Q: What surface of the target does the binder cover?

A: The target is an HTH cro/C1-type domain-containing protein from Deferribacterales. The minibinder covers a largely helical face with aromatic, aliphatic and charged side chains, plus neighboring loops. All structures and binding changes here are computational predictions, not observations.

Q: The target sequence is: MDEYQDFLKRVSDNVKRMRLERGKTTEEIAFEALGHSSTAFVNQAENLKNGKHFNLKHLYLLAKYYECSIEVFLSDTDI

The starting binder is: GSEEEEEEEEELEELLALINRRLMRAFIRIIIPFMREALKSKNPAAEERAFRILDILDKMLMRNFGGVESLFGGNEEEEDEEDEEEDD

Each design alters the running best, initially this binder. What about glycine 66 to aspartate with glutamate 79 to glutamine?

A: Gly66 grazes the target's Asp2 and Tyr4; Glu79 has no steady partner. Computed binding goes down. Asp66 still grazes Tyr4, but the binder shifts and loses contact with target His53, for no clear reason.

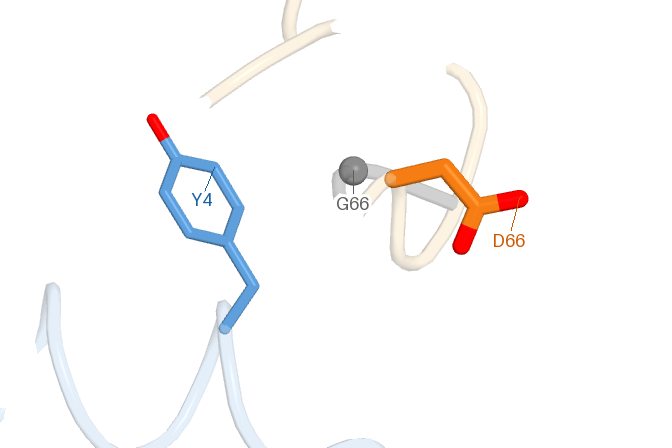
Glycine 66 to aspartate beside target Tyr4, with old side chains gray, new ones orange and target residues blue. Only one of the repeated predictions is pictured each time, with dashes for its possible hydrogen bonds; the text counts only contacts that most of the models share.

Q: Isoleucine 28 to leucine, with asparagine 75 to glutamine?

A: Ile28, in the first helix, rests on the target's Phe7 and Ile79; Asn75 hydrogen-bonds to its His53 backbone. Predicted affinity falls. Leu28 keeps only Phe7 and Gln75 finds no partner, so shape and length may matter even between similar residues.

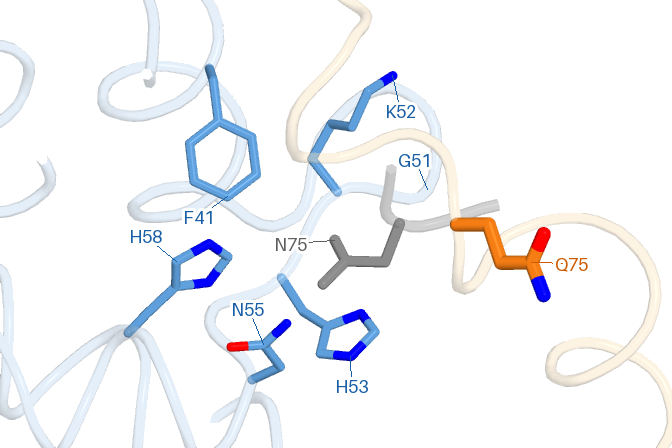
Asparagine 75 to glutamine, with target Lys52, His53 and Asn55.

Q: Alanine 38 to aspartate and leucine 54 to aspartate?

A: Both touch the target's Tyr60, and Leu54 also meets its Leu56. Predicted binding is sharply reduced. No reliable arrangement emerges, probably because burying carboxylates against nonpolar side chains is costly.

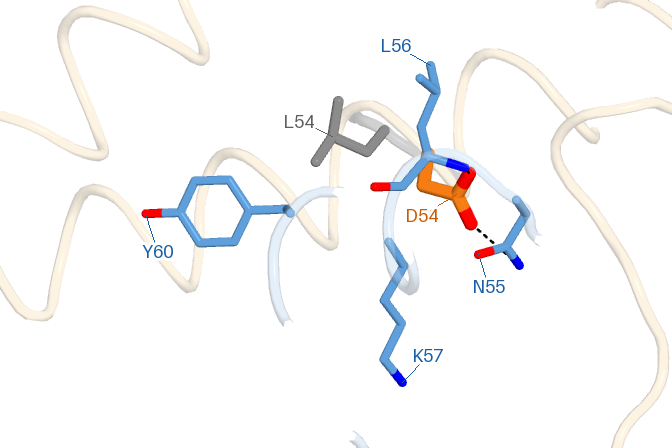
Leucine 54 to aspartate, near target Leu56, Lys57 and Tyr60.

Q: Isoleucine 28 to valine, with glutamate 47 to aspartate?

A: Ile28 spans target Phe7 and Ile79; Glu47, in the second helix, lies against and hydrogen-bonds to target Tyr60 while pairing with Lys64. The combination is computed to be unfavorable. Asp47 keeps the polar links but loses the packing, and Val28 misses Ile79. Both may be too short.

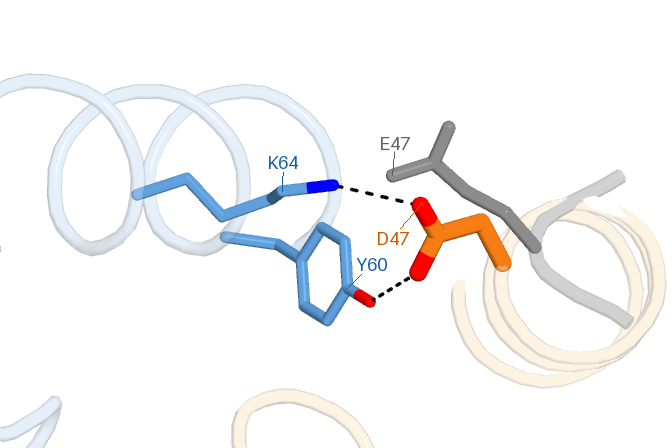
Glutamate 47 to aspartate, with target Tyr60 and Lys64.

Q: Isoleucine 28 to leucine again, now with leucine 61 to isoleucine?

A: Ile28 touches target Phe7 and Ile79, and the binder's Leu61 touches target Tyr4. Computed binding goes down steeply. Leu28 again misses Ile79. Ile61 adds target Leu56, but binder Leu54 loses it, so the altered branching may disturb nearby packing.

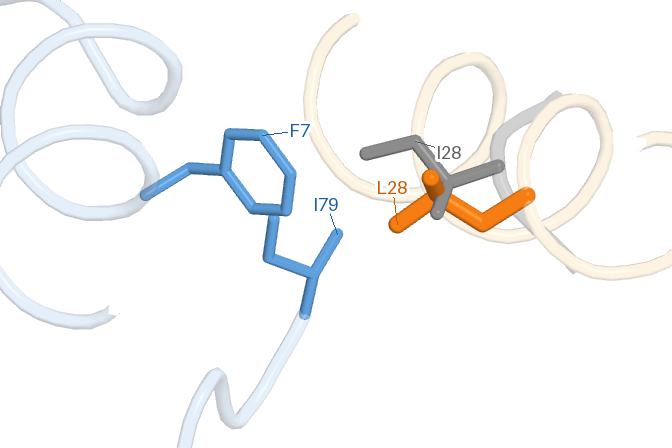
Isoleucine 28 to leucine, with target Phe7 and Ile79.

Q: Arginine 29 to phenylalanine and phenylalanine 65 to leucine?

A: Arg29 hydrogen-bonds to the target's Asp78 backbone and touches Ile79; Phe65 leans on its Tyr4. This is predicted to destabilize the complex. The binder shifts, and neither replacement holds a contact. Phenylalanine cannot donate that hydrogen bond, and leucine presumably lacks the reach.

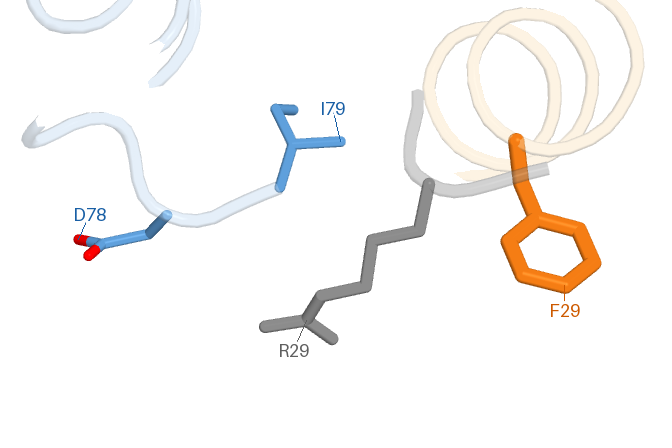
Arginine 29 to phenylalanine, with target Asp78 and Ile79.

Q: Glutamate 47 to leucine, with phenylalanine 51 to asparagine?

A: Glu47 engages the target's Tyr60 and Lys64, while Phe51 covers its Lys57, Tyr60 and Leu61. Predicted affinity falls dramatically. The binder's placement becomes uncertain. Removing a salt bridge and making a nonpolar contact polar could each contribute.

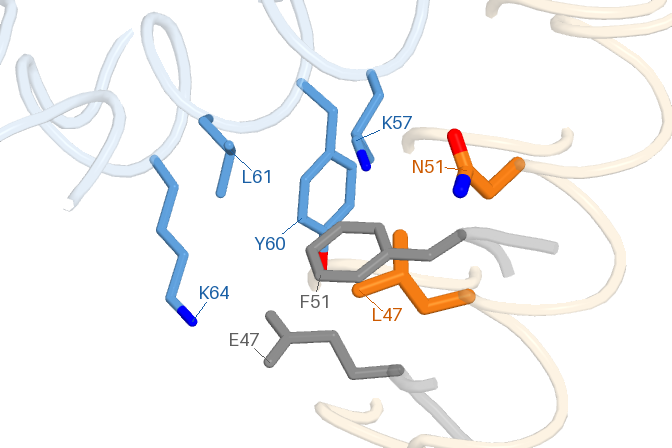
Phenylalanine 51 to asparagine and glutamate 47 to leucine, laid onto the earlier pose near target Lys57, Tyr60, Leu61 and Lys64.

Q: Methionine 35 to valine and asparagine 75 to methionine?

A: Met35 reaches the target's Leu56, Leu59, Tyr60 and Ile70; Asn75 holds its His53 backbone. Predicted binding is reduced. Val35 misses both leucines, probably underfilling this hydrophobic patch, and Met75 lets go of His53.

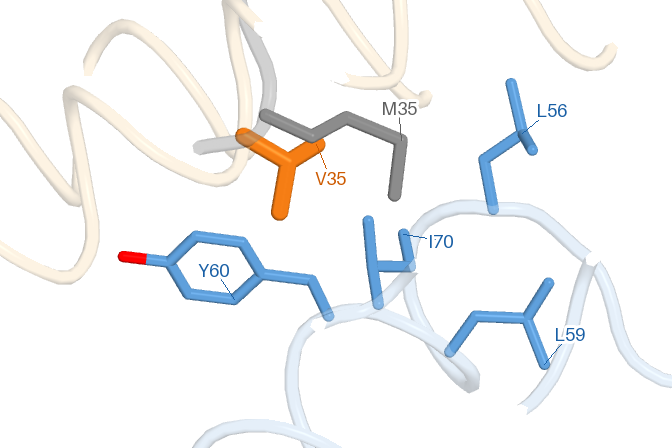
Methionine 35 to valine, with target Leu56, Leu59, Tyr60 and Ile70.

Q: Leucine 39 to phenylalanine, with aspartate 87 to serine?

A: Leu39 sits among target Tyr60, Ala63, Lys64 and Ile70; Asp87 has no lasting contact. The pair is computed to be strongly unfavorable. Ser87 stays free, while Phe39 loses Ile70 and the binder moves, suggesting that the ring fits poorly.

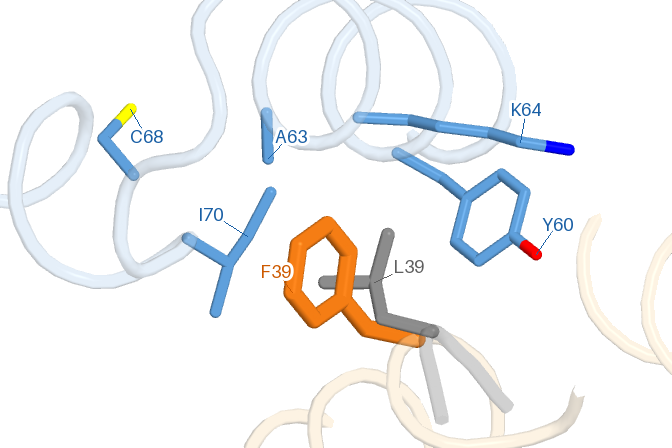
Leucine 39 to phenylalanine, among target Tyr60, Ala63, Lys64 and Ile70.

Q: Methionine 62 to glutamate and aspartate 80 to alanine?

A: Met62 touches the target's Tyr4 and His53. Asp80, in the acidic tail, touches its Phe41 and pairs with Lys52. Predicted binding is essentially unchanged, so the starting binder stays. Glu62 keeps Tyr4 and Ala80 keeps Phe41; the lost salt bridge may be worth little.

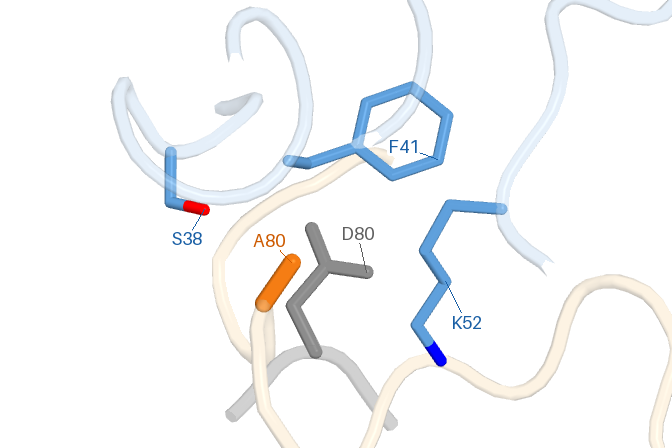
Aspartate 80 to alanine, with target Phe41 and Lys52.

Q: Leucine 39 to histidine, with leucine 54 to tryptophan?

A: Both leucines contact target Tyr60, with Leu39 also reaching Ile70 and Leu54 reaching Leu56. Computed binding goes down drastically. No dependable pose remains; a polar ring and a bulky one may both be poor substitutes for leucine.

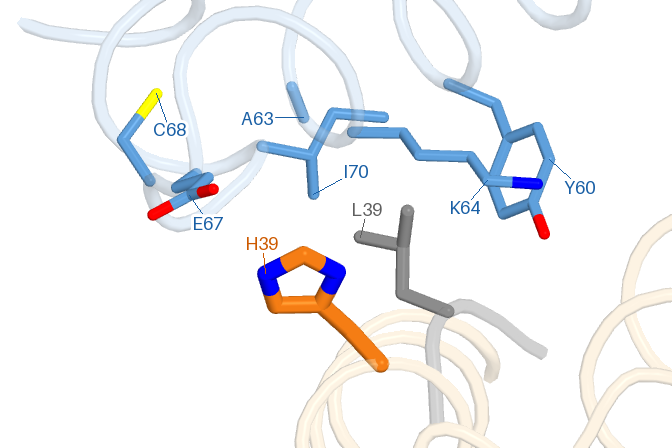
Leucine 39 to histidine, near target Tyr60, Ala63, Lys64 and Ile70.

Q: Arginine 29 to asparagine and phenylalanine 65 to tyrosine?

A: Arg29 meets the target's Asp78 and Ile79, and Phe65 its Tyr4. Predicted affinity falls. Asn29 seems too short to reach its partners, and Tyr65 only brushes Tyr4 despite keeping a ring.

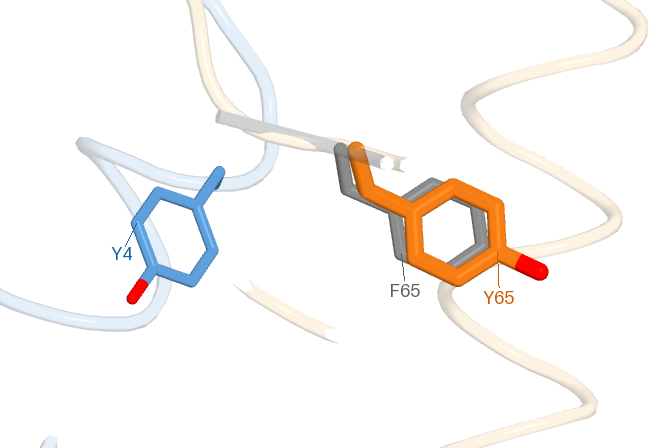
Phenylalanine 65 to tyrosine, beside target Tyr4.

Q: Aspartate 80 to alanine, with aspartate 87 to leucine?

A: Asp80 contacts target Phe41 and Lys52; Asp87 is unengaged. Computed binding holds about level, leaving the running best in place. Ala80 touches target Ala40 and Phe41, and Leu87 nothing steadily. Again the Lys52 salt bridge looks dispensable.

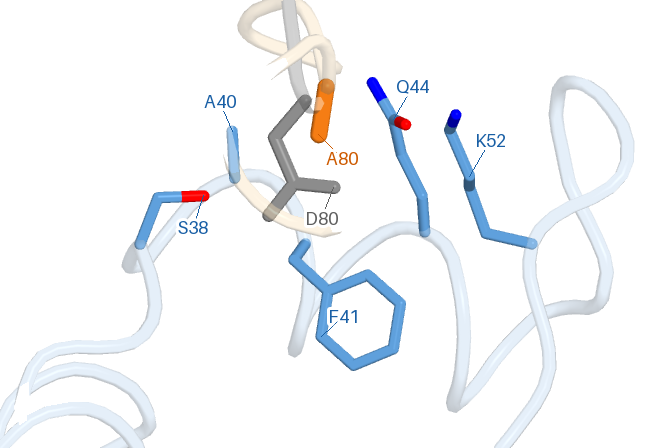
Aspartate 80 to alanine, with target Ala40, Phe41 and Lys52.

Q: Arginine 36 to tyrosine and aspartate 58 to leucine?

A: Arg36 forms a salt bridge with the target's Glu71; Asp58 lies against its Asn55 and Leu56. These are predicted to destabilize the complex severely. The model cannot place the binder with confidence. Both sites may prefer charged side chains, though either substitution could be responsible.

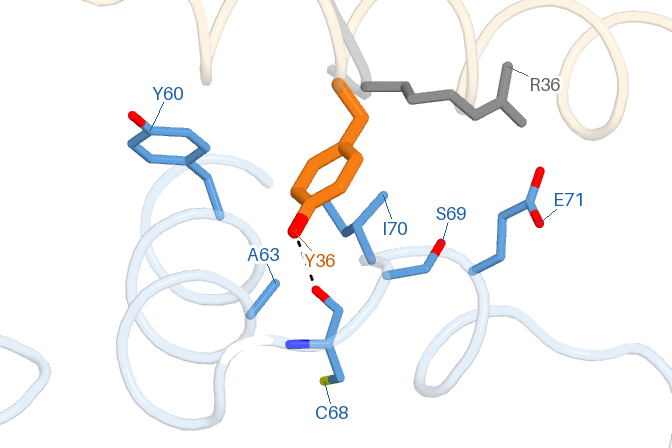
Arginine 36 to tyrosine, near target Ser69, Ile70 and Glu71.

Q: Arginine 36 to glutamate, with methionine 62 to glutamate?

A: Arg36 pairs with target Glu71, and Met62 touches target Tyr4 and His53. Predicted affinity rises, and this design becomes the running best. Glu36 hydrogen-bonds to the target's Ser69 and Ile70 backbone. Carboxylates suit the exposed amides at a helix start, which may outweigh repulsion from Glu71. Glu62 hydrogen-bonds to Tyr4 and His53, and binder Asp55 gains a salt bridge with target Lys57. The earlier neutral design with Glu62 hints that Glu36 matters, but neither is tested alone.

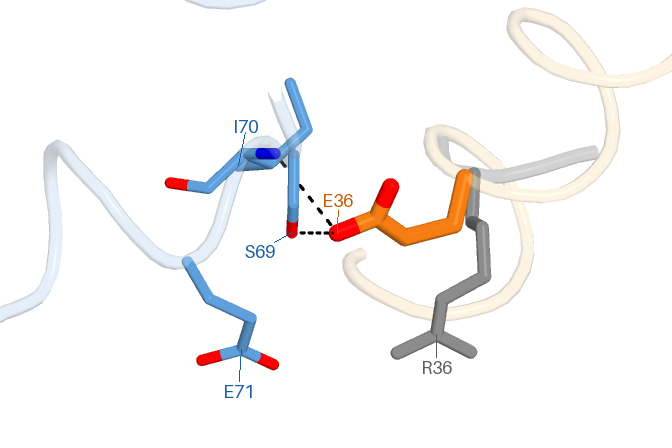
Arginine 36 to glutamate, with target Ser69, Ile70 and Glu71.

Q: Glutamate 36 to aspartate and glutamate 77 to leucine?

A: Glu36 both hydrogen-bonds and packs against target Ser69 and Ile70; Glu77 touches target Phe41 and hydrogen-bonds to His58. Predicted binding is greatly reduced. Asp36 keeps its hydrogen bonds but loses the Ile70 packing, and Leu77 detaches. The shorter acid may pull the binder out of position, though the tail could also be responsible.

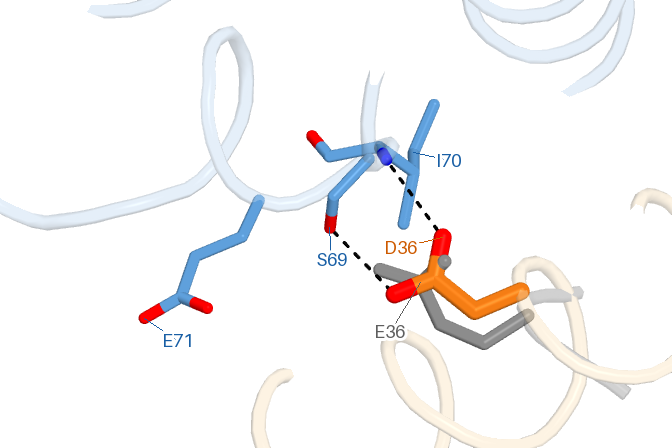
Glutamate 36 to aspartate, with target Ser69, Ile70 and Glu71.

Q: Asparagine 20 to arginine, with phenylalanine 51 to leucine?

A: Asn20 has no stable partner; Phe51 covers the target's Lys57, Tyr60 and Leu61. Computed binding goes up, making this the running best. Leu51 keeps the same partners, Arg20 gains none, and binder Glu47 loses its hydrogen bond to Tyr60. The contacts do not explain the gain.

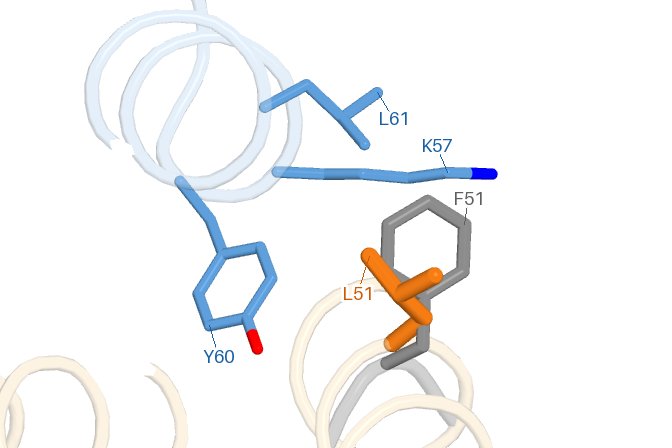
Phenylalanine 51 to leucine, with target Lys57, Tyr60 and Leu61.

Q: Methionine 24 to arginine and glutamate 78 to alanine?

A: Met24 rests on target Glu3 and Tyr4; Glu78 makes no steady contact, and the design is computed to be unfavorable. Arg24 keeps only Tyr4, Ala78 stays free, and binder Leu61 and Phe65 slip off Tyr4. The added charge may disrupt this nonpolar cluster.

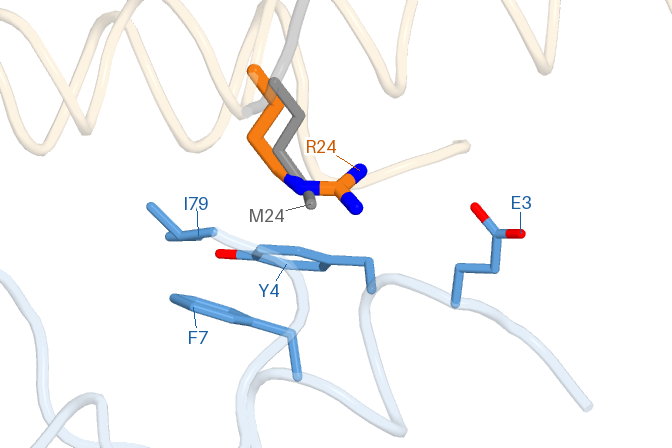
Methionine 24 to arginine, with target Glu3, Tyr4 and Phe7.

Q: Which design is best overall?

A: The one carrying Arg20, Glu36, Leu51 and Glu62, with predicted binding improved over the start: GSEEEEEEEEELEELLALIRRRLMRAFIRIIIPFMEEALKSKNPAAEERALRILDILDKMLERNFGGVESLFGGNEEEEDEEDEEEDD

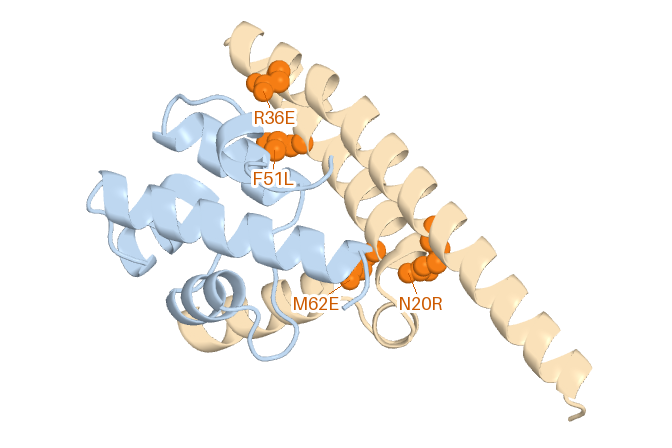
The final complex, with the target pale blue, the binder pale orange and side chains that differ from the start as orange spheres.

Q: What does this target want from a binder?

A: With the caveat that substitutions come in pairs, the predictions favor a closely fitted hydrophobic center. Binder Met35, Leu39, Leu51 and Leu54 surround target Tyr60, Ile28 spans its Phe7 and Ile79, and Met24, Leu61 and Phe65 cover its Tyr4.

Around that center, they favor glutamates at binder positions 36, 47 and 62, facing target Ser69, Lys64 and His53 respectively, along with Arg29 near target Ile79, Asp58 near target Leu56 and Asn75 near His53. Binder positions 80 and 87 appear tolerant. The predictions argue against charges in the hydrophobic center, rings at 39 or 54, and shorter side chains at 28, 35, 36 or 47.